Ranking nanobody variants against pseudoazurin

Target, pseudoazurin from Pseudomonadota: MKKTLTALAASAALLMLANPAHAAEHVVKMLNNGKEGGMVFEPAYLKVDVGDTVIFEPTNSGHQVRSLAVPEGITPWKSELDKPFTLKVDKEGLYFYDCPPHLMMAMIGIIQAGKATNREAVEKAFKANRGRMMMNGKRADKLLEAIQ

Starting nanobody: QVQLQESGGGLVQPGSSLRLSCAASGFISDNYADHWVRQAPGKGPEWVSIIFWKSGVKNYATSVKGRFSISRDNPSKTLYLQMNSLRPEDSAVYYCARYEEYTLGDGRSEVSVYRGQGTQVTVSS

Co-folded model of the target and the binder:
């Protein structure tokens, strides 16, 4: 009796291990003031798995999130001001983004899912925007260096 | 091309008030926000306040919230910063800055950022 039930439980556990429903949810806060200073996504660098979800929360008012470079085949996105935004990470690569009204203060972030397959595109987008970052340029340069 | 010019700075005593002005000229898009930023000697720049022109959304740095008020006058294209209860740590060059955003045909946004020359505020007894 107990040995038979144990065998059935082992089979159910194997099916549960094959279930991708355990993809993680991550939160990125949009803050006026965070650990790295003013006008930040927190965390600014986030390593995730393909299939994970990232939720951008406008913890303070005056923020939104806009893609600057995404993996090939992903449609660029932009949230509405002060609205949460949910990103389903459907493809391997780098997701580089900013808060448009705070680009001057280097309010930027990077999500990495797996390998940095589109590193050149992200570096190009970063270079194109670096001159607009009139504050916190060293913070921005450090973020680019976090790419694995 | 947008051009910005700040005025209204000066030397005042602690507890005083000042009103800074920022005149804007040139082309003004429908999707923009204005900032006040300050920089004290030997320090990095510090964001002070933002206003979004269409929505009227405002926000402030924690260090100035409750003492400073950002506003604008659309007909004159002028941005203001009302600074009340001034403290010595508010001493800095104050800059207005403008963000202008354009949506591209592929859904991407482009941003232009402009800054004025600055106006000095000195708070000392």
């Amino acid at each position: 009796m107990k040995k038979t039930l144990t065998a059935l439980a082992a089979s159910a556990a194997l099916l549960m291990l094959a279930n991708p429903a355990h993809a993680a949810e991550h939160v990125v806060k949009m803050l006026n003031n965070g650990k790295e200073g003013g006008m930040v996504f927190e965390p600014a660098y986030l390593k995730v798995d393909v299939g994970d979800t990232v939720i951008f929360e406008p913890t303070n008012s005056g923020h939104q999130v806009r893609s600057l470079a995404v993996p090939e085949g992903i449609t660029p996105w932009k949230s509405e001001l002060d609205k949460p935004f949910t990103l389903k990470v459907d493809k391997e690569g780098l997701y580089f983004y900013d808060c448009p009204p705070h680009l001057m203060m280097a309010m930027i972030g990077i999500i990495q899912a797996g390998k940095a397959t589109n590193r050149e595109a992200v570096e190009k987008a970063f270079k194109a925007n670096r001159g607009r970052m009139m504050m916190n340029g060293k913070r921005a340069d450090k973020l680019l260096e976090a790419i694995q | 091309q947008v051009q910005l010019q700040e005025s209204g700075g000066g030397l005042v005593q602690p507890g005083s008030s000042l009103r800074l002005s920022c005149a804007a000229s040139g082309f003004i898009s429908d999707n923009y926000a204005d900032h006040w930023v300050r920089q004290a000697p030997g320090k990095g720049p510090e964001w002070v306040s933002i206003i979004f022109w269409k929505s009227g959304v405002k926000n402030y740095a924690t260090s100035v919230k409750g003492r400073f008020s950002i506003s604008r006058d659309n007909p004159s294209k002028t941005l203001y910063l009302q600074m009340n209860s001034l403290r010595p740590e508010d001493s800095a060059v104050y800059y207005c800055a403008r963000y202008e955003e354009y949506t591209l045909g592929d859904g991407r946004s482009e941003v232009s950022v402009y800054r004025g020359q600055g106006t000095q505020v000195t708070v000392s007894s």

The site consists mostly of target loops. It includes a nonpolar group of Pro100, Pro101, Leu103 and several methionines (Met39, Met104, Met105, Met134, Met135), along with Ser61, Gly62 and the positively charged Arg66, Lys78 and Arg132. Numbering runs sequentially along each chain and follows no antibody scheme. All structures and outcomes here are computational predictions, untested by experiment.

Problem 1. The starting design is the first running best. Its His35, in CDR1, hydrogen bonds to the backbone of target Pro101 and rests against Met104. What does leucine in place of His35 do?

Solution. Predicted affinity decreases, so histidine stays. Leucine only grazes those two residues and cannot form the hydrogen bond, which probably explains the loss.

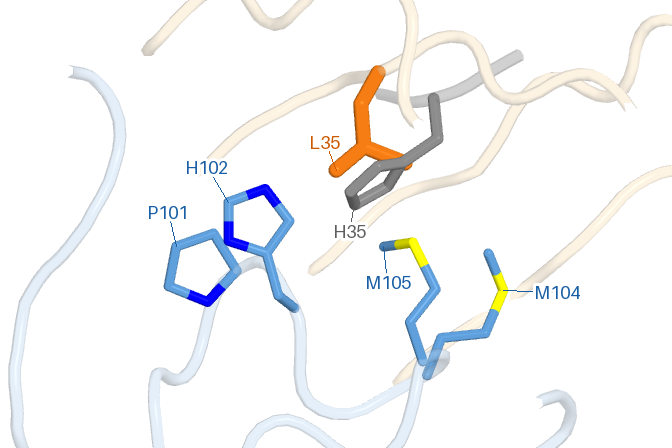
Leucine (orange) in place of His35 (gray), with target Pro101, His102, Met104 and Met105 (blue). The close-ups each come from a single predicted structure, whose polar contacts are dashed; the text counts only contacts that most of the models share.

Problem 2. Binder Asn59, in CDR2, hydrogen bonds to the backbone of target Ser61, while binder Arg108, in CDR3, lies against target Pro76. What happens with glycine in place of both?

Solution. The pair is predicted to be neutral and is not kept. Neither glycine holds a lasting contact, suggesting that the lost interactions contribute little.

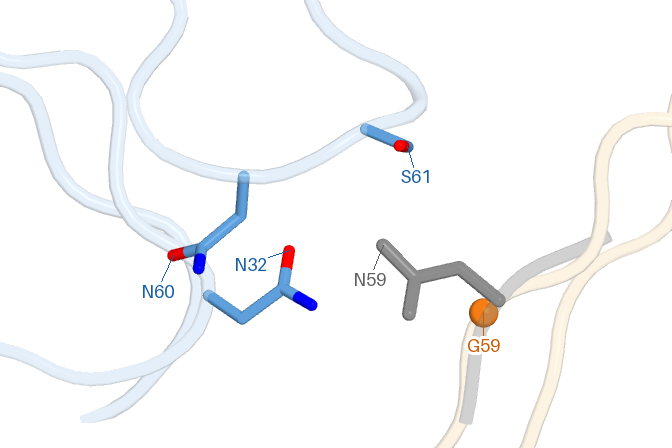
Glycine in place of Asn59, with target Asn32, Asn60 and Ser61.

Problem 3. Binder Tyr99, in CDR3, sits against target Pro101. How does aspartate in place of Tyr99 fare?

Solution. This mutation is predicted to be deleterious and is dropped. Aspartate scarcely reaches target Pro100 and Pro101, and the nanobody shifts: its Val113 meets target Arg132 while its Phe52 leaves target Gly62. A charge probably suits the nonpolar proline rings poorly.

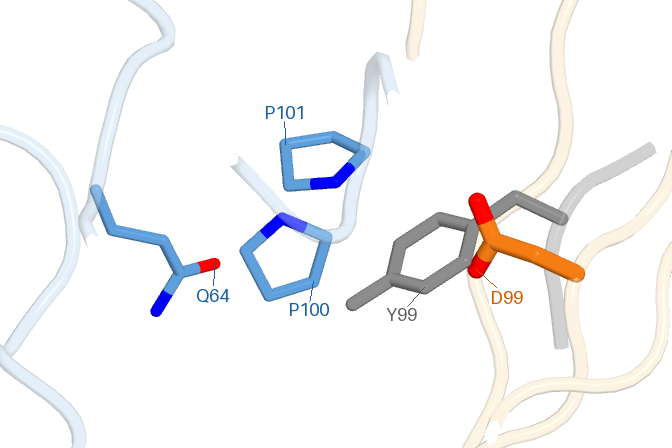
Aspartate in place of Tyr99, with target Gln64, Pro100 and Pro101.

Problem 4. What about arginine in place of Tyr99, beside the same target proline?

Solution. Predicted affinity decreases sharply, and the running best stands. No reliable binding arrangement emerges, so contacts cannot explain the result, though a long, charged side chain may be hard to accommodate here.

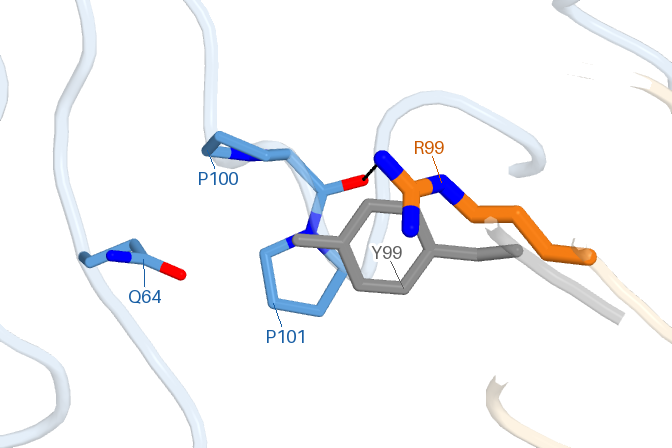
Arginine in place of Tyr99, with target Gln64, Pro100 and Pro101.

Problem 5. How does valine in place of Tyr99 compare, again next to target Pro101?

Solution. Predicted affinity increases greatly, making this the running best. Valine keeps the Pro101 contact and adds target Met104, while binder Val111 gains target Pro100. A compact, nonpolar side chain seems to fit this patch better than a bulky ring or a charge.

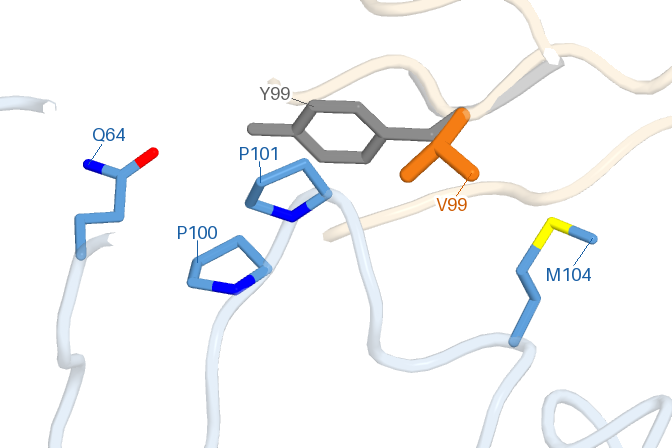
Valine in place of Tyr99, with target Gln64, Pro100, Pro101 and Met104.

Problem 6. Binder Val57, in CDR2, lightly brushes target Ser61, Gly62 and Asp82. What follows from isoleucine in place of Val57?

Solution. The mutation is predicted to be beneficial and is carried forward. Isoleucine settles against target Ser61, its extra carbon plausibly closing a small gap.

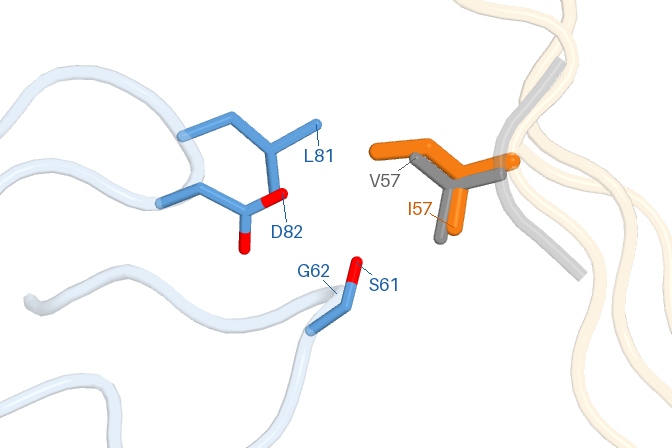
Isoleucine in place of Val57, with target Ser61, Gly62, Leu81 and Asp82.

Problem 7. Binder Ile57 touches target Ser61. Binder Val111, in CDR3, contacts target Arg66, Pro100 and Leu103, and its backbone hydrogen bonds to Arg132. What do tryptophan in place of Ile57 and aspartate in place of Val111 do together?

Solution. They are predicted to be strongly deleterious, and both are discarded. Tryptophan contacts target Ser61, Gly62 and Leu81. Aspartate forms a salt bridge with target Arg66 but lies near the like-charged Asp98. Binder Ile50, Phe52 and Val99 each lose a contact. Repulsion, crowding or both could be responsible.

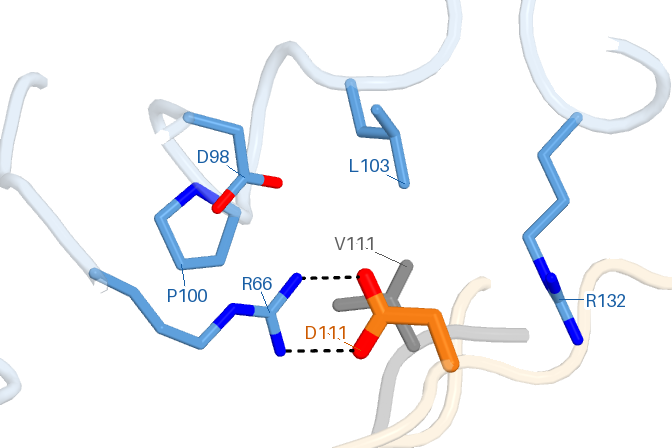
Aspartate in place of Val111, with target Arg66, Asp98, Pro100, Leu103 and Arg132.

Problem 8. Binder Glu101, in CDR3, forms a salt bridge with target Lys78 and leans on Pro100. What is the effect of threonine in place of Glu101?

Solution. Predicted affinity is about the same, and glutamate stays. Threonine hardly meets either residue, so the salt bridge appears dispensable.

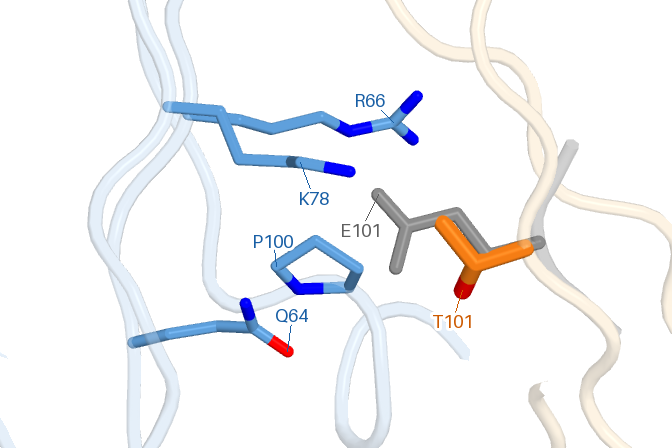
Threonine in place of Glu101, with target Gln64, Arg66, Lys78 and Pro100.

Problem 9. Binder His35 still bonds to the backbone of target Pro101 and touches Met104. How does phenylalanine in place of His35 fare?

Solution. Predicted affinity decreases steeply, so histidine is retained. Phenylalanine contacts target Met104 and Met105, but the hydrogen bond disappears and other contacts rearrange, with binder Val99 losing target Met104. Together with round 1, this suggests that nonpolar contact cannot replace that bond.

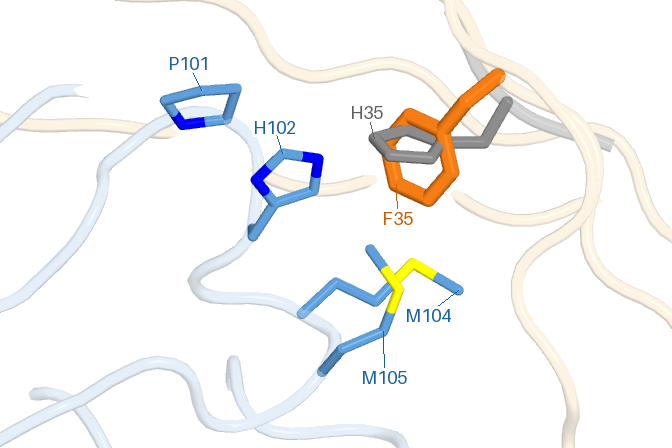
Phenylalanine in place of His35, with target Pro101, His102, Met104 and Met105.

Problem 10. Binder Phe52, in CDR2, lies against target Gly62, Leu81 and Pro101, and binder Val99 against target Pro101 and Met104. What comes of tyrosine in place of Phe52 with serine in place of Val99?

Solution. The combination is predicted to be deleterious and is set aside. Tyrosine keeps the ring's contacts and hydrogen bonds to the backbone of target Gly62. Serine trades valine's packing for a hydrogen bond to the backbone of target Pro101. The new bonds may not repay the lost packing and the cost of taking hydroxyls out of water, though neither mutation is tested alone.

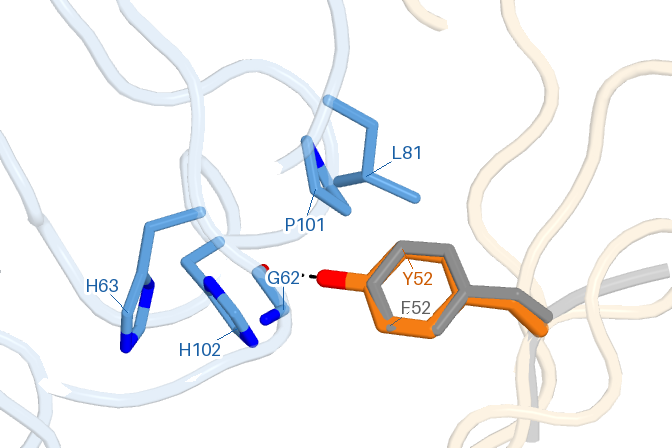
Tyrosine in place of Phe52, with target Gly62, His63, Leu81, Pro101 and His102.

Problem 11. In the binder's CDR3, Thr103 has no consistent target contact, while Val111 meets target Arg66, Pro100, Leu103 and Arg132. What happens with proline in place of Thr103 and threonine in place of Val111?

Solution. Predicted affinity increases, and both join the running best. Thr111 hydrogen bonds to target Arg66 while keeping the Leu103 contact and the backbone bond to Arg132. Binder Pro103 stays clear of the target. The gain could come from the new bond, a stiffer loop or both.

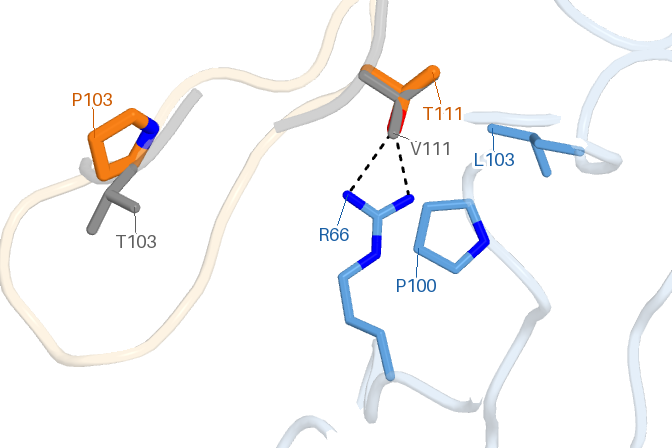
Threonine in place of Val111 and proline in place of Thr103, with target Arg66, Pro100 and Leu103.

Problem 12. Binder Val99 rests on target Pro101 and Met104. What does glutamate in place of Val99 do?

Solution. It is predicted to be highly deleterious, so valine remains. Glutamate touches Pro101 but loses Met104, and neighbouring contacts reorganize, with binder Tyr32 meeting target Gln64, Pro100 and Pro101. As in rounds 3 and 4, charge seems ill suited to this patch.

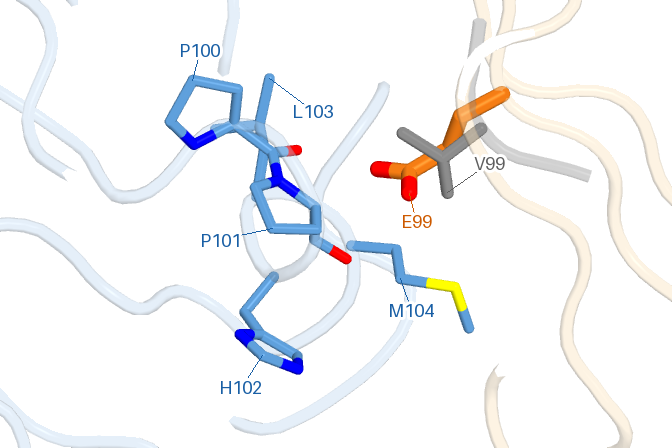
Glutamate in place of Val99, with target Pro100 through Met104.

Problem 13. Binder Arg108 lies against target Pro76. How does glutamine in place of Arg108 compare?

Solution. The mutation is predicted to be neutral and is not adopted. Glutamine makes the same contact, which apparently needs no positive charge.

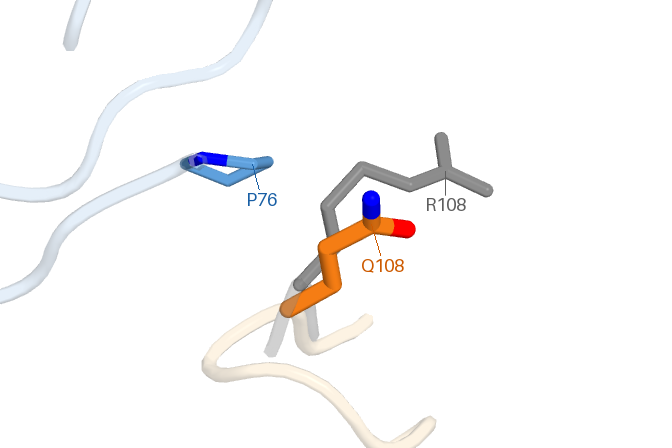
Glutamine in place of Arg108, with target Pro76.

Problem 14. Binder Val113, in CDR3, contacts target Met104 and Met134. What follows from lysine in place of Val113?

Solution. Predicted affinity decreases, and valine is kept. Lysine retains both methionines and reaches target Arg132, but binder Val99 loses target Pro101 and Met104. The longer, charged side chain may unsettle that nearby packing.

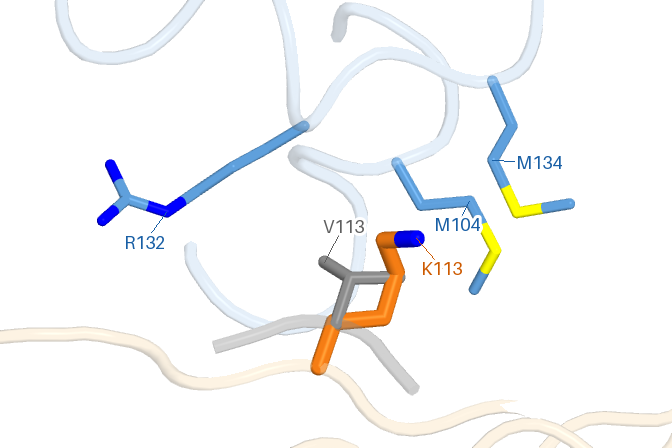
Lysine in place of Val113, with target Met104, Arg132 and Met134.

Problem 15. In the binder's CDR3, Asp106 skims target Pro76, and binder Arg108 rests on it. What do proline in place of Asp106 and glutamine in place of Arg108 do together?

Solution. Predicted affinity is essentially unchanged, and neither is carried forward. Both contacts stay much as they were, consistent with a tolerant stretch of loop.

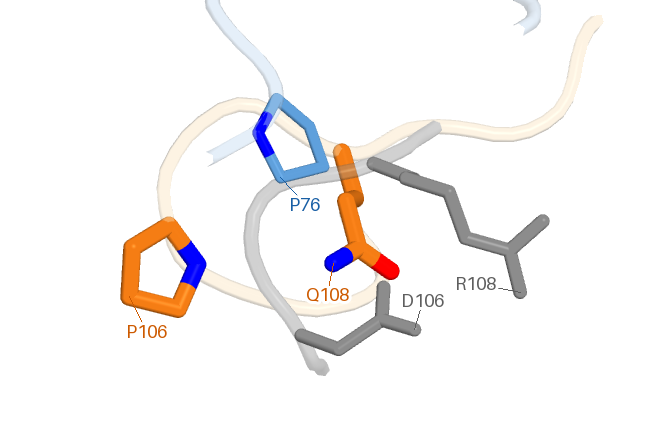
Glutamine in place of Arg108 and proline in place of Asp106, with target Pro76.

The best design overall comes from round 11 and carries Ile57, Val99, Pro103 and Thr111. It ranks far above the start, and its interface is predicted with confidence.

Its sequence: QVQLQESGGGLVQPGSSLRLSCAASGFISDNYADHWVRQAPGKGPEWVSIIFWKSGIKNYATSVKGRFSISRDNPSKTLYLQMNSLRPEDSAVYYCARVEEYPLGDGRSETSVYRGQGTQVTVSS

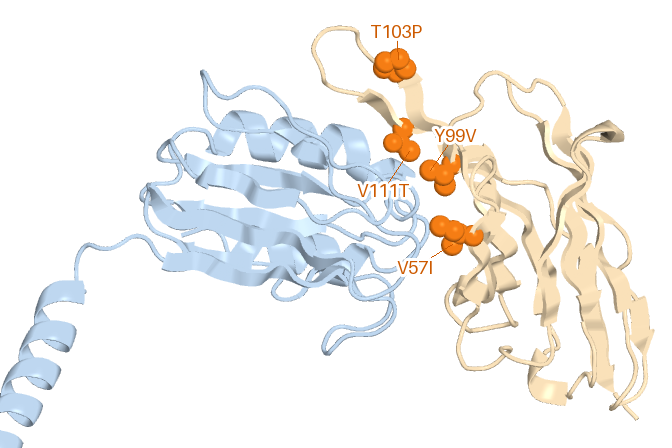
The whole final complex, with the target pale blue, the binder pale orange and side chains that differ from the start as orange spheres.

The predictions favor a binder that fits closely around target Pro101 and Met104. On the binder, that means histidine at 35 for its hydrogen bond to the target backbone, and compact, nonpolar valines at 99 and 113. Isoleucine is preferred to valine at 57, and threonine at 111 is favored when paired with proline at 103. Binder Phe52 also covers target Pro101, and framework Val37, Pro45 and Trp47 cover target methionines, although no round isolates their contributions. Binder positions 59, 101, 106 and 108 tolerate the mutations tried.

The predictions disfavor charge or a bulky ring at binder position 99, nonpolar replacements at 35, lysine at 113, and tryptophan at 57 combined with aspartate at 111. An added hydrogen bond or salt bridge is not enough to raise predicted affinity when the packing on target Pro101 is lost.